Designing a minibinder against a DUF188 protein

The starting design was a 63-residue minibinder that laid two helices against a largely helical face of its target, the DUF188 domain-containing protein from Halonatronomonas betaini. All structures and outcomes here came from computation, with no affinity measured.

Target: MKILVDGDGSPVIQITEKIAKEFSYKLIIFTNYAHQIESDYAKIKKLDIESQSVDMEIINRVEAGDIVITQDYGLAALVLGKGATVLNNSGNRYTEENIDNLLAKRHLYAKMRRANKRHPTHSKRTPEEDKNFKKCLIRLLEGRD

Starting design: QKLLRQYKYFKRLYKRLEKQYRRVRRRPSSGNKKRRQKELFAMKKMLKFLKKAMKKIKKELAQ

Predicted structure:
């Protein structure tokens, strides 16, 4: 049982690492950007942007009972189908029910990529979002004990 | 069984994504052509994944 993080543009890497370390859970962070993340605890999977995708690497490694942290609705929909729990960067869970509603409104990949480089998600993050994410991740890990 | 529920869930995703793929492919590109081609390629990869996953589940159900 492990925690898998979509690490590209994620504002919750440090929060997730601290919590995973406290609970002694395996943490794997997938990223296309080789030099942006340093960790003495997490396994960093540095992916070749030309031949590997974060989505496919997570999908191929995820198992039932794993926790996946991502903002990507398409990835969330697929890993939910494999029995994973999915948490976004605001600490909200995706479920098969709410993902169906989100996908019915738009394309599977409509929100997968921000329309442009002008939407760095972590630059507008509030302390309340950090607190909610911490609370929800801790609750998920405590409930597995 | 949980396998049958998983199969039906992936089948719904496949049908939805296939419809989206056809719509995006039909539209004349008025914006960034490279972004549109990347989007279509990503959709195609996901369709292939879903087809392979459904085939694997069907094989497991037959056991």
């Amino acid at each position: 049982m492990k925690i898998l993080v979509d690490g590209d543009g994620s504002p919750v890497i440090q929060i997730t690492e601290k919590i995973a370390k406290e609970f002694s859970y395996k943490l794997i962070i997938f990223t296309n950007y080789a030099h942006q993340i340093e960790s003495d605890y997490a396994k960093i999977k540095k992916l070749d942007i030309e031949s590997q995708s974060v989505d496919m690497e997570i999908i191929n490694r995820v198992e039932a009972g794993d926790i996946v942290i991502t903002q990507d609705y398409g990835l969330a929909a697929l890993v939910l189908g494999k029995g994973a729990t999915v948490l976004n960067n605001s600490g909200n869970r995706y479920t098969e029910e709410n993902i169906d509603n989100l996908l019915a409104k738009r394309h599977l990949y409509a929100k997968m990529r921000r329309a442009n480089k002008r939407h760095p998600t972590h630059s507008k993050r509030t302390p309340e979002e950090d607190k909610n994410f911490k609370k929800c991740l801790i609750r998920l890990l405590e409930g597995r004990d | 069984q949980k396998l049958l529920r998983q199969y039906k869930y992936f089948k719904r995703l496949y049908k939805r994504l296939e419809k989206q793929y056809r719509r995006v492919r039909r539209r004349p590109s008025s914006g960034n052509k490279k972004r549109r081609q990347k989007e279509l390629f990503a959709m195609k990869k996901m369709l292939k994944f879903l087809k392979k996953a459904m085939k694997k589940i069907k094989k497991e159900l037959a056991q």

On the binder's first helix, Arg5 paired with the target's Glu96, and Arg12 and Arg16 with its Asp100, while Tyr9 hydrogen-bonded to the backbone of its Ala77. On the second helix, Met46, Phe49 and Leu50 gathered around the target's Leu78. This design served as the current lead until a mutant outscored it.

The first mutant had glutamine in place of Arg16, aspartate in place of Glu39 and arginine in place of Leu50. It was predicted to bind more weakly. No reliable pose emerged, so its contacts were unknown. Burying a charge where Leu50 had met the target's Leu78 may have been costly.

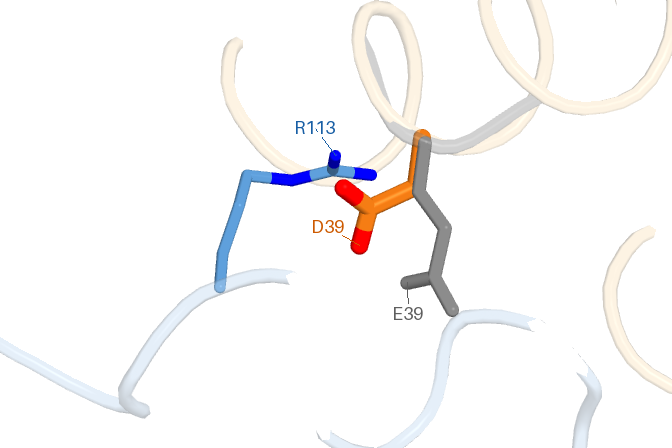
Aspartate in place of Glu39, overlaid on the earlier pose near target Arg113, with the old side chain gray, the new one orange and target residues blue. Dashes in these pictures mark polar contacts in a single prediction; some don't hold up in repeat predictions, and the text doesn't count them.

Lysine in place of both Tyr9 and Phe10, with valine in place of Leu50, also scored below the current lead. Its placement was uncertain. Both rings had rested on the target's Gly81, and flexible, charged lysines probably covered that flat spot poorly.

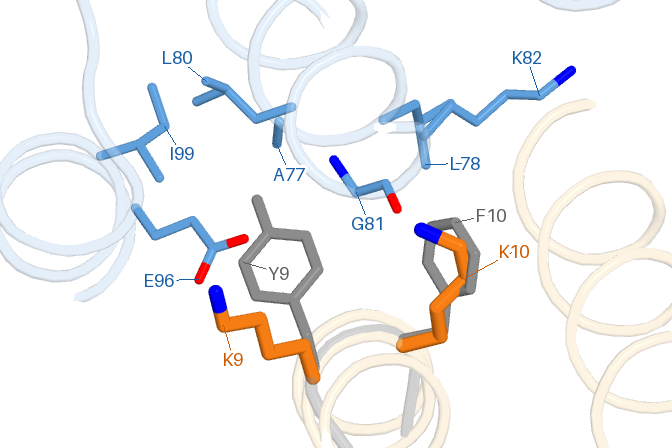
Lysines in place of Tyr9 and Phe10, overlaid on the earlier pose near target Ala77, Gly81 and Glu96.

Glycine in place of Arg16 and leucine in place of Glu39 gave a predicted loss. The binding mode was unresolved. Glycine left no side chain to cover the target's Leu103 and may have loosened the helix.

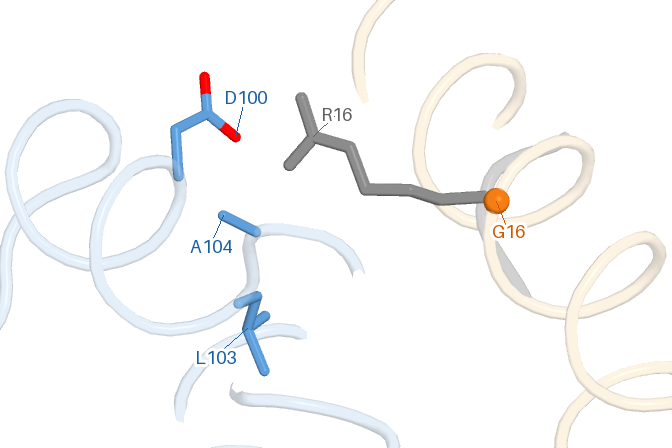
Glycine in place of Arg16, with target Asp100, Leu103 and Ala104.

Arginine in place of Lys45 and histidine in place of Met46 were predicted to strengthen binding greatly. Lys45 had only grazed the target, whereas arginine hydrogen-bonded to its Ser53, formed a salt bridge with Asp55 and lay against Met56. Histidine kept methionine's contact with target Leu78, added Gly74 and hydrogen-bonded to Asp55 and Tyr109. Phe49 meanwhile traded target Met56 for Lys82. Satisfying polar groups beside a hydrophobic patch likely helped, though the two contributions could not be separated. This pair became the current lead.

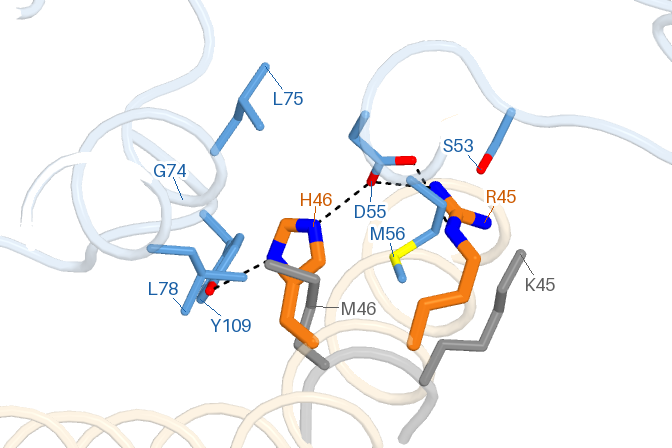
Arginine in place of Lys45 and histidine in place of Met46, with target Ser53, Asp55, Leu78 and Tyr109.

With tyrosine in place of Phe10 and lysine in place of Leu50, predicted binding was much weaker. No dependable complex was modelled. Again, a charge beside the target's Leu78 was a plausible cause.

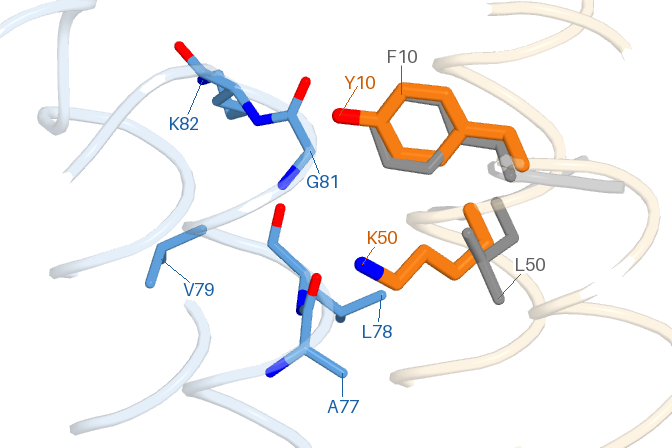
Tyrosine in place of Phe10 and lysine in place of Leu50, overlaid on the earlier pose near target Leu78 and Gly81.

Asparagine in place of Tyr9, tyrosine in place of Arg16 and methionine in place of Glu39 brought a large predicted loss. Without a trustworthy pose, the cause stayed open, although asparagine seemed too short to span the target's Ala77, Gly81 and Glu96 as Tyr9 had.

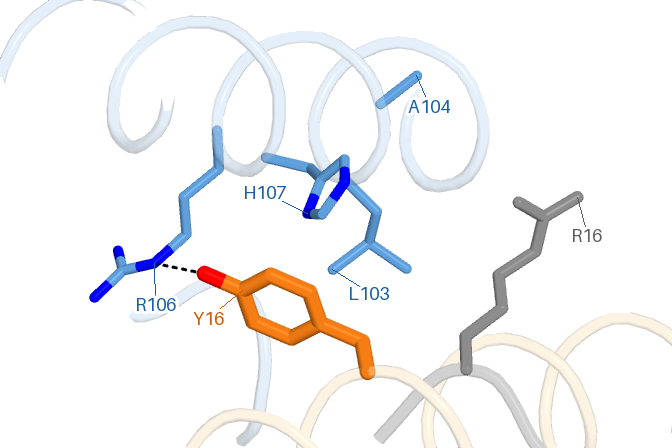
Tyrosine in place of Arg16, with target Leu103, Ala104, Arg106 and His107.

The next mutant carried leucine in place of Tyr9, tyrosine in place of Phe10 and histidine in place of Gln20. It scored below the current lead. Leucine still touched the target's Glu96 but lost Gly81 and the hydrogen bond to Ala77. Tyr10 gained a hydrogen bond to the backbone of target Leu78, and His20 kept glutamine's contact with Leu108. The losses at position 9 may have outweighed the new bond.

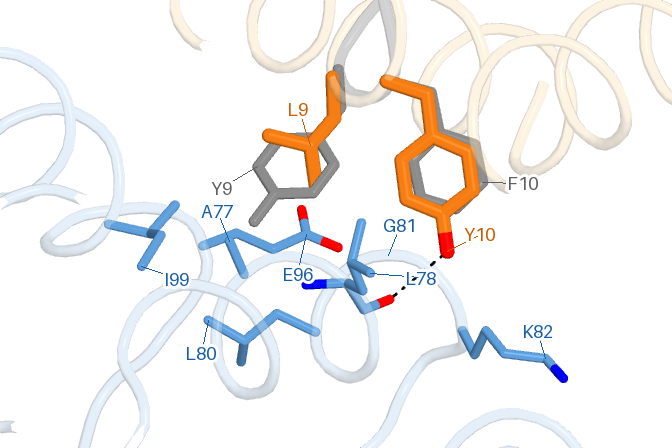
Leucine in place of Tyr9 and tyrosine in place of Phe10, with target Ala77, Leu78, Gly81 and Glu96.

Isoleucine in place of Phe10 and tyrosine in place of Phe49 were predicted to weaken binding sharply. Isoleucine no longer held the target's Gly81, and Tyr49 kept its Ile59 and Leu78 but exchanged Lys82 for Met56. Either the missing ring or the added hydroxyl in a hydrophobic patch could have been responsible.

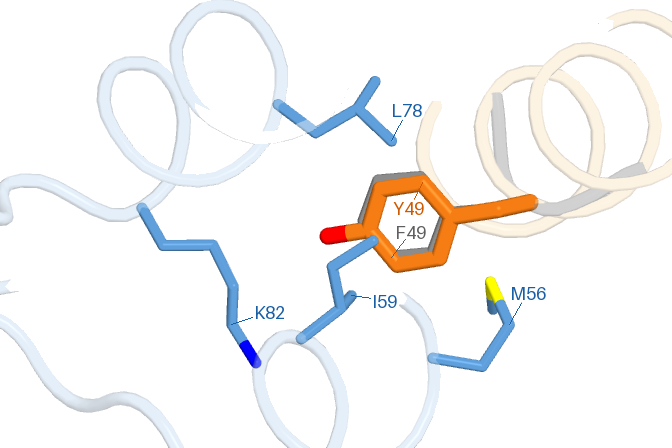
Tyrosine in place of Phe49, with target Met56, Ile59, Leu78 and Lys82.

A mutant with lysine in place of Arg12, histidine in place of Arg45 and tyrosine in place of His46 scored far below the current lead. Lysine preserved the salt bridge to the target's Asp100. Tyr46 still bonded to target Asp55 and packed more widely, though it lost Tyr109. His45 retained only target Met56, suggesting that arginine's reach and charge toward Ser53 and Asp55 had mattered.

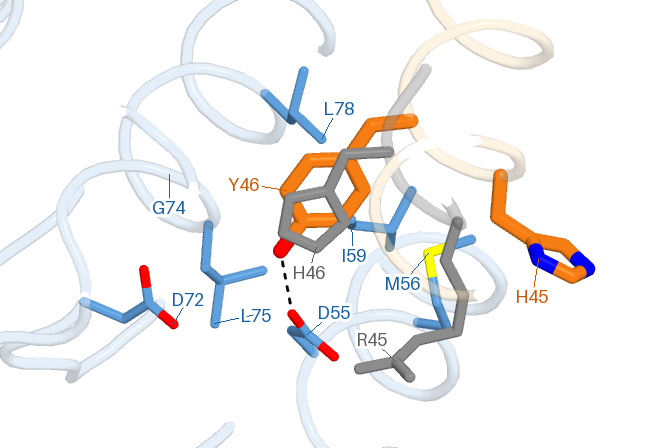
Histidine in place of Arg45 and tyrosine in place of His46, with target Asp55, Met56, Gly74 and Leu78.

Predicted binding was also much weaker with serine in place of Tyr9, isoleucine in place of Gln20 and serine in place of Arg35. The model could not place this mutant with confidence. Serine offered a hydroxyl but presumably lacked tyrosine's reach to the backbone of target Ala77.

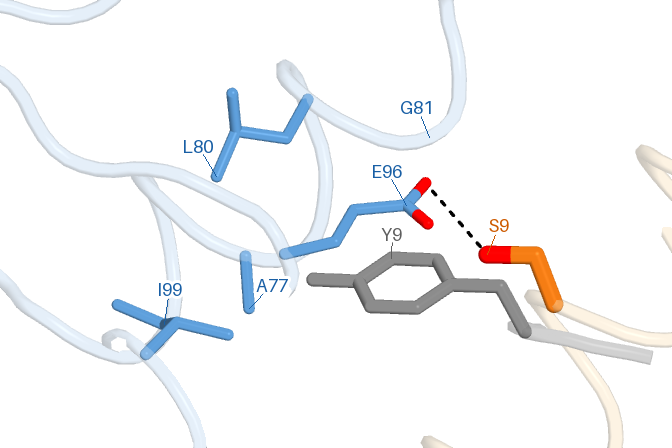
Serine in place of Tyr9, with target Ala77, Gly81 and Glu96.

Isoleucine in place of Leu13, glutamine in place of Asn32 and leucine in place of Met43 gave a predicted gain. Ile13 met the target's Ala77 and Leu103 just as leucine had, Gln32 stayed off the interface, and Leu43 gave up methionine's contact with target Tyr109. Those contacts did not explain the result. A subtle reseating was possible, since Tyr9 now reached target Ile99, Leu17 switched from target Tyr109 to Leu103, and His46 lost its bond to Tyr109. All three replacements passed into the current lead.

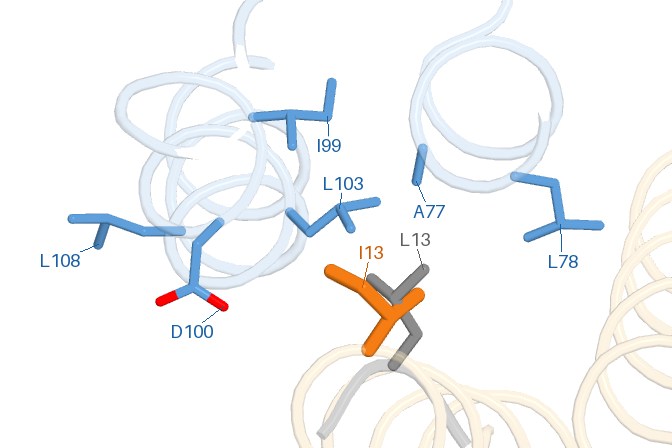
Isoleucine in place of Leu13, with target Ala77, Ile99 and Leu103.

With glutamate in place of Gln20, leucine in place of Phe49 and lysine in place of Glu60, the binder was predicted to bind far more weakly. Glu20 only brushed the target's Arg106, where glutamine had packed, and position 60 remained away from the interface. Leu49 touched target Met56 instead of Lys82, perhaps filling the patch less well than a ring.

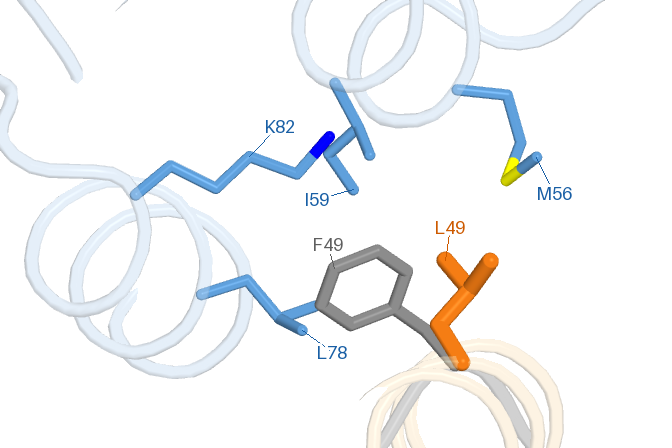
Leucine in place of Phe49, with target Met56, Ile59, Leu78 and Lys82.

Methionine in place of Arg27, lysine in place of Ala42 and glutamate in place of Lys56 left predicted binding about the same. Met27 removed a positive charge near the target's Arg114, Lys42 formed a salt bridge with its Asp72, and the binder's Glu56 made no lasting contact. Exposed charges may have counted for little because water screens them. The current lead was retained.

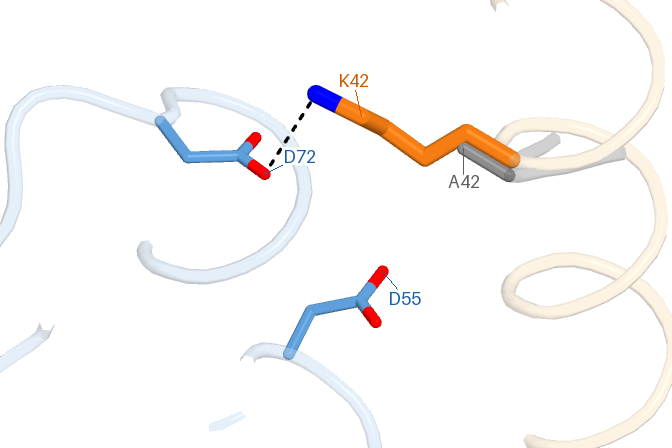
Lysine in place of Ala42, with target Asp55 and Asp72.

Glutamate in place of Tyr9, with leucine in place of both Gln20 and Phe49, produced a large predicted loss. No convincing pose was found. Both helices had lost an aromatic contact residue, and the new glutamate might have repelled the target's Glu96.

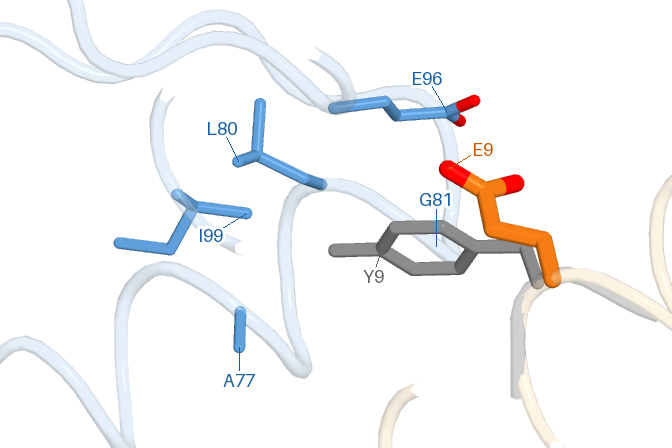
Glutamate in place of Tyr9, overlaid on the earlier pose near target Ala77, Gly81 and Glu96.

Methionine in place of Phe49 and valine in place of Ile57 were predicted to weaken binding. Position 57 had no persistent contact before or after. Like tyrosine and leucine, Met49 kept the target's Ile59 and Leu78 but swapped Lys82 for Met56, hinting that phenylalanine's flat, nonpolar ring fitted best.

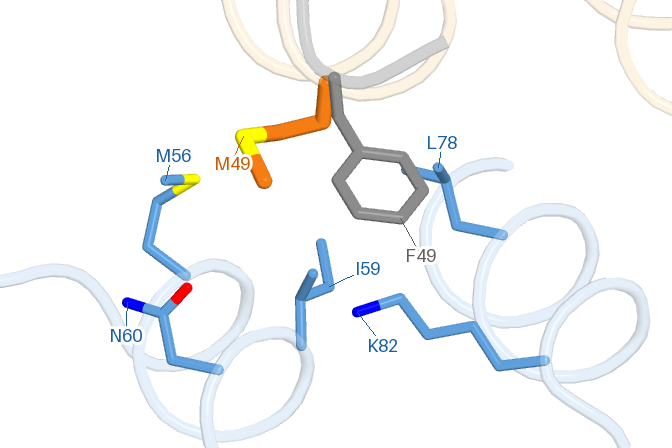
Methionine in place of Phe49, with target Met56, Ile59, Leu78 and Lys82.

Leucine in place of Arg16 and glutamate in place of Gln20 scored about level with the current lead. Leucine lost the salt bridge to the target's Asp100 but packed against that residue and Leu103, while Glu20 merely skimmed His107. The bridge thus appeared dispensable, and this tolerance of Glu20 cast further suspicion on Leu49 in the earlier mutant containing both.

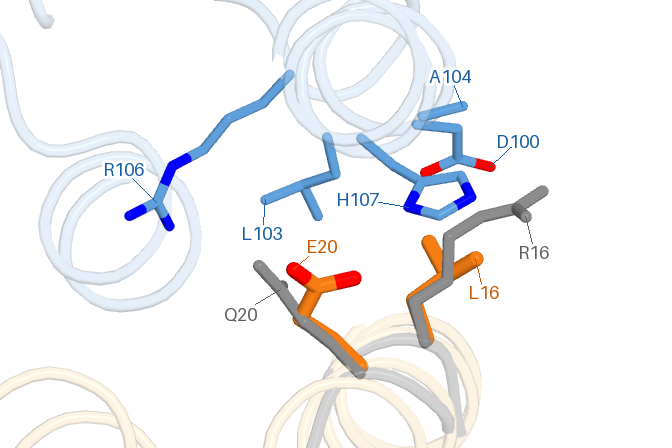
Leucine in place of Arg16 and glutamate in place of Gln20, with target Asp100, Leu103, Arg106 and His107.

The best design therefore carried Ile13, Gln32, Leu43, Arg45 and His46. It scored far above the starting design, with a confidently predicted interface.

Final design: QKLLRQYKYFKRIYKRLEKQYRRVRRRPSSGQKKRRQKELFALKRHLKFLKKAMKKIKKELAQ

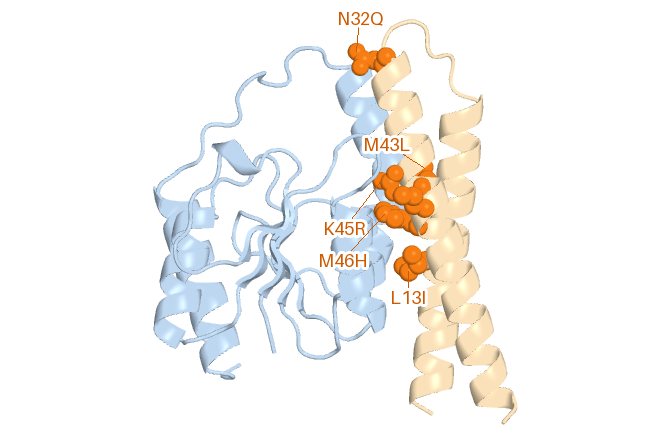
The whole final complex, with the target pale blue, the binder pale orange and side chains that differ from the start as orange spheres.

The predictions favored arginine at binder position 45 and histidine at 46, together engaging the target's Asp55, beside phenylalanine at 49 and leucine at 50 on its Leu78. On the first helix they favored tyrosine at 9 for the backbone of target Ala77, phenylalanine at 10 over Gly81, and an aliphatic side chain at 13 against Leu103. Positive residues at 5 and 12 complemented target Glu96 and Asp100, while 16 accepted arginine or leucine. Because replacements always came in groups, these preferences remained inferences. The predictions argued against giving up Tyr9 or Phe49, shortening Arg45, putting glycine at 16 or placing a positive charge at 50, and showed no clear benefit from adjusting charges at the rim.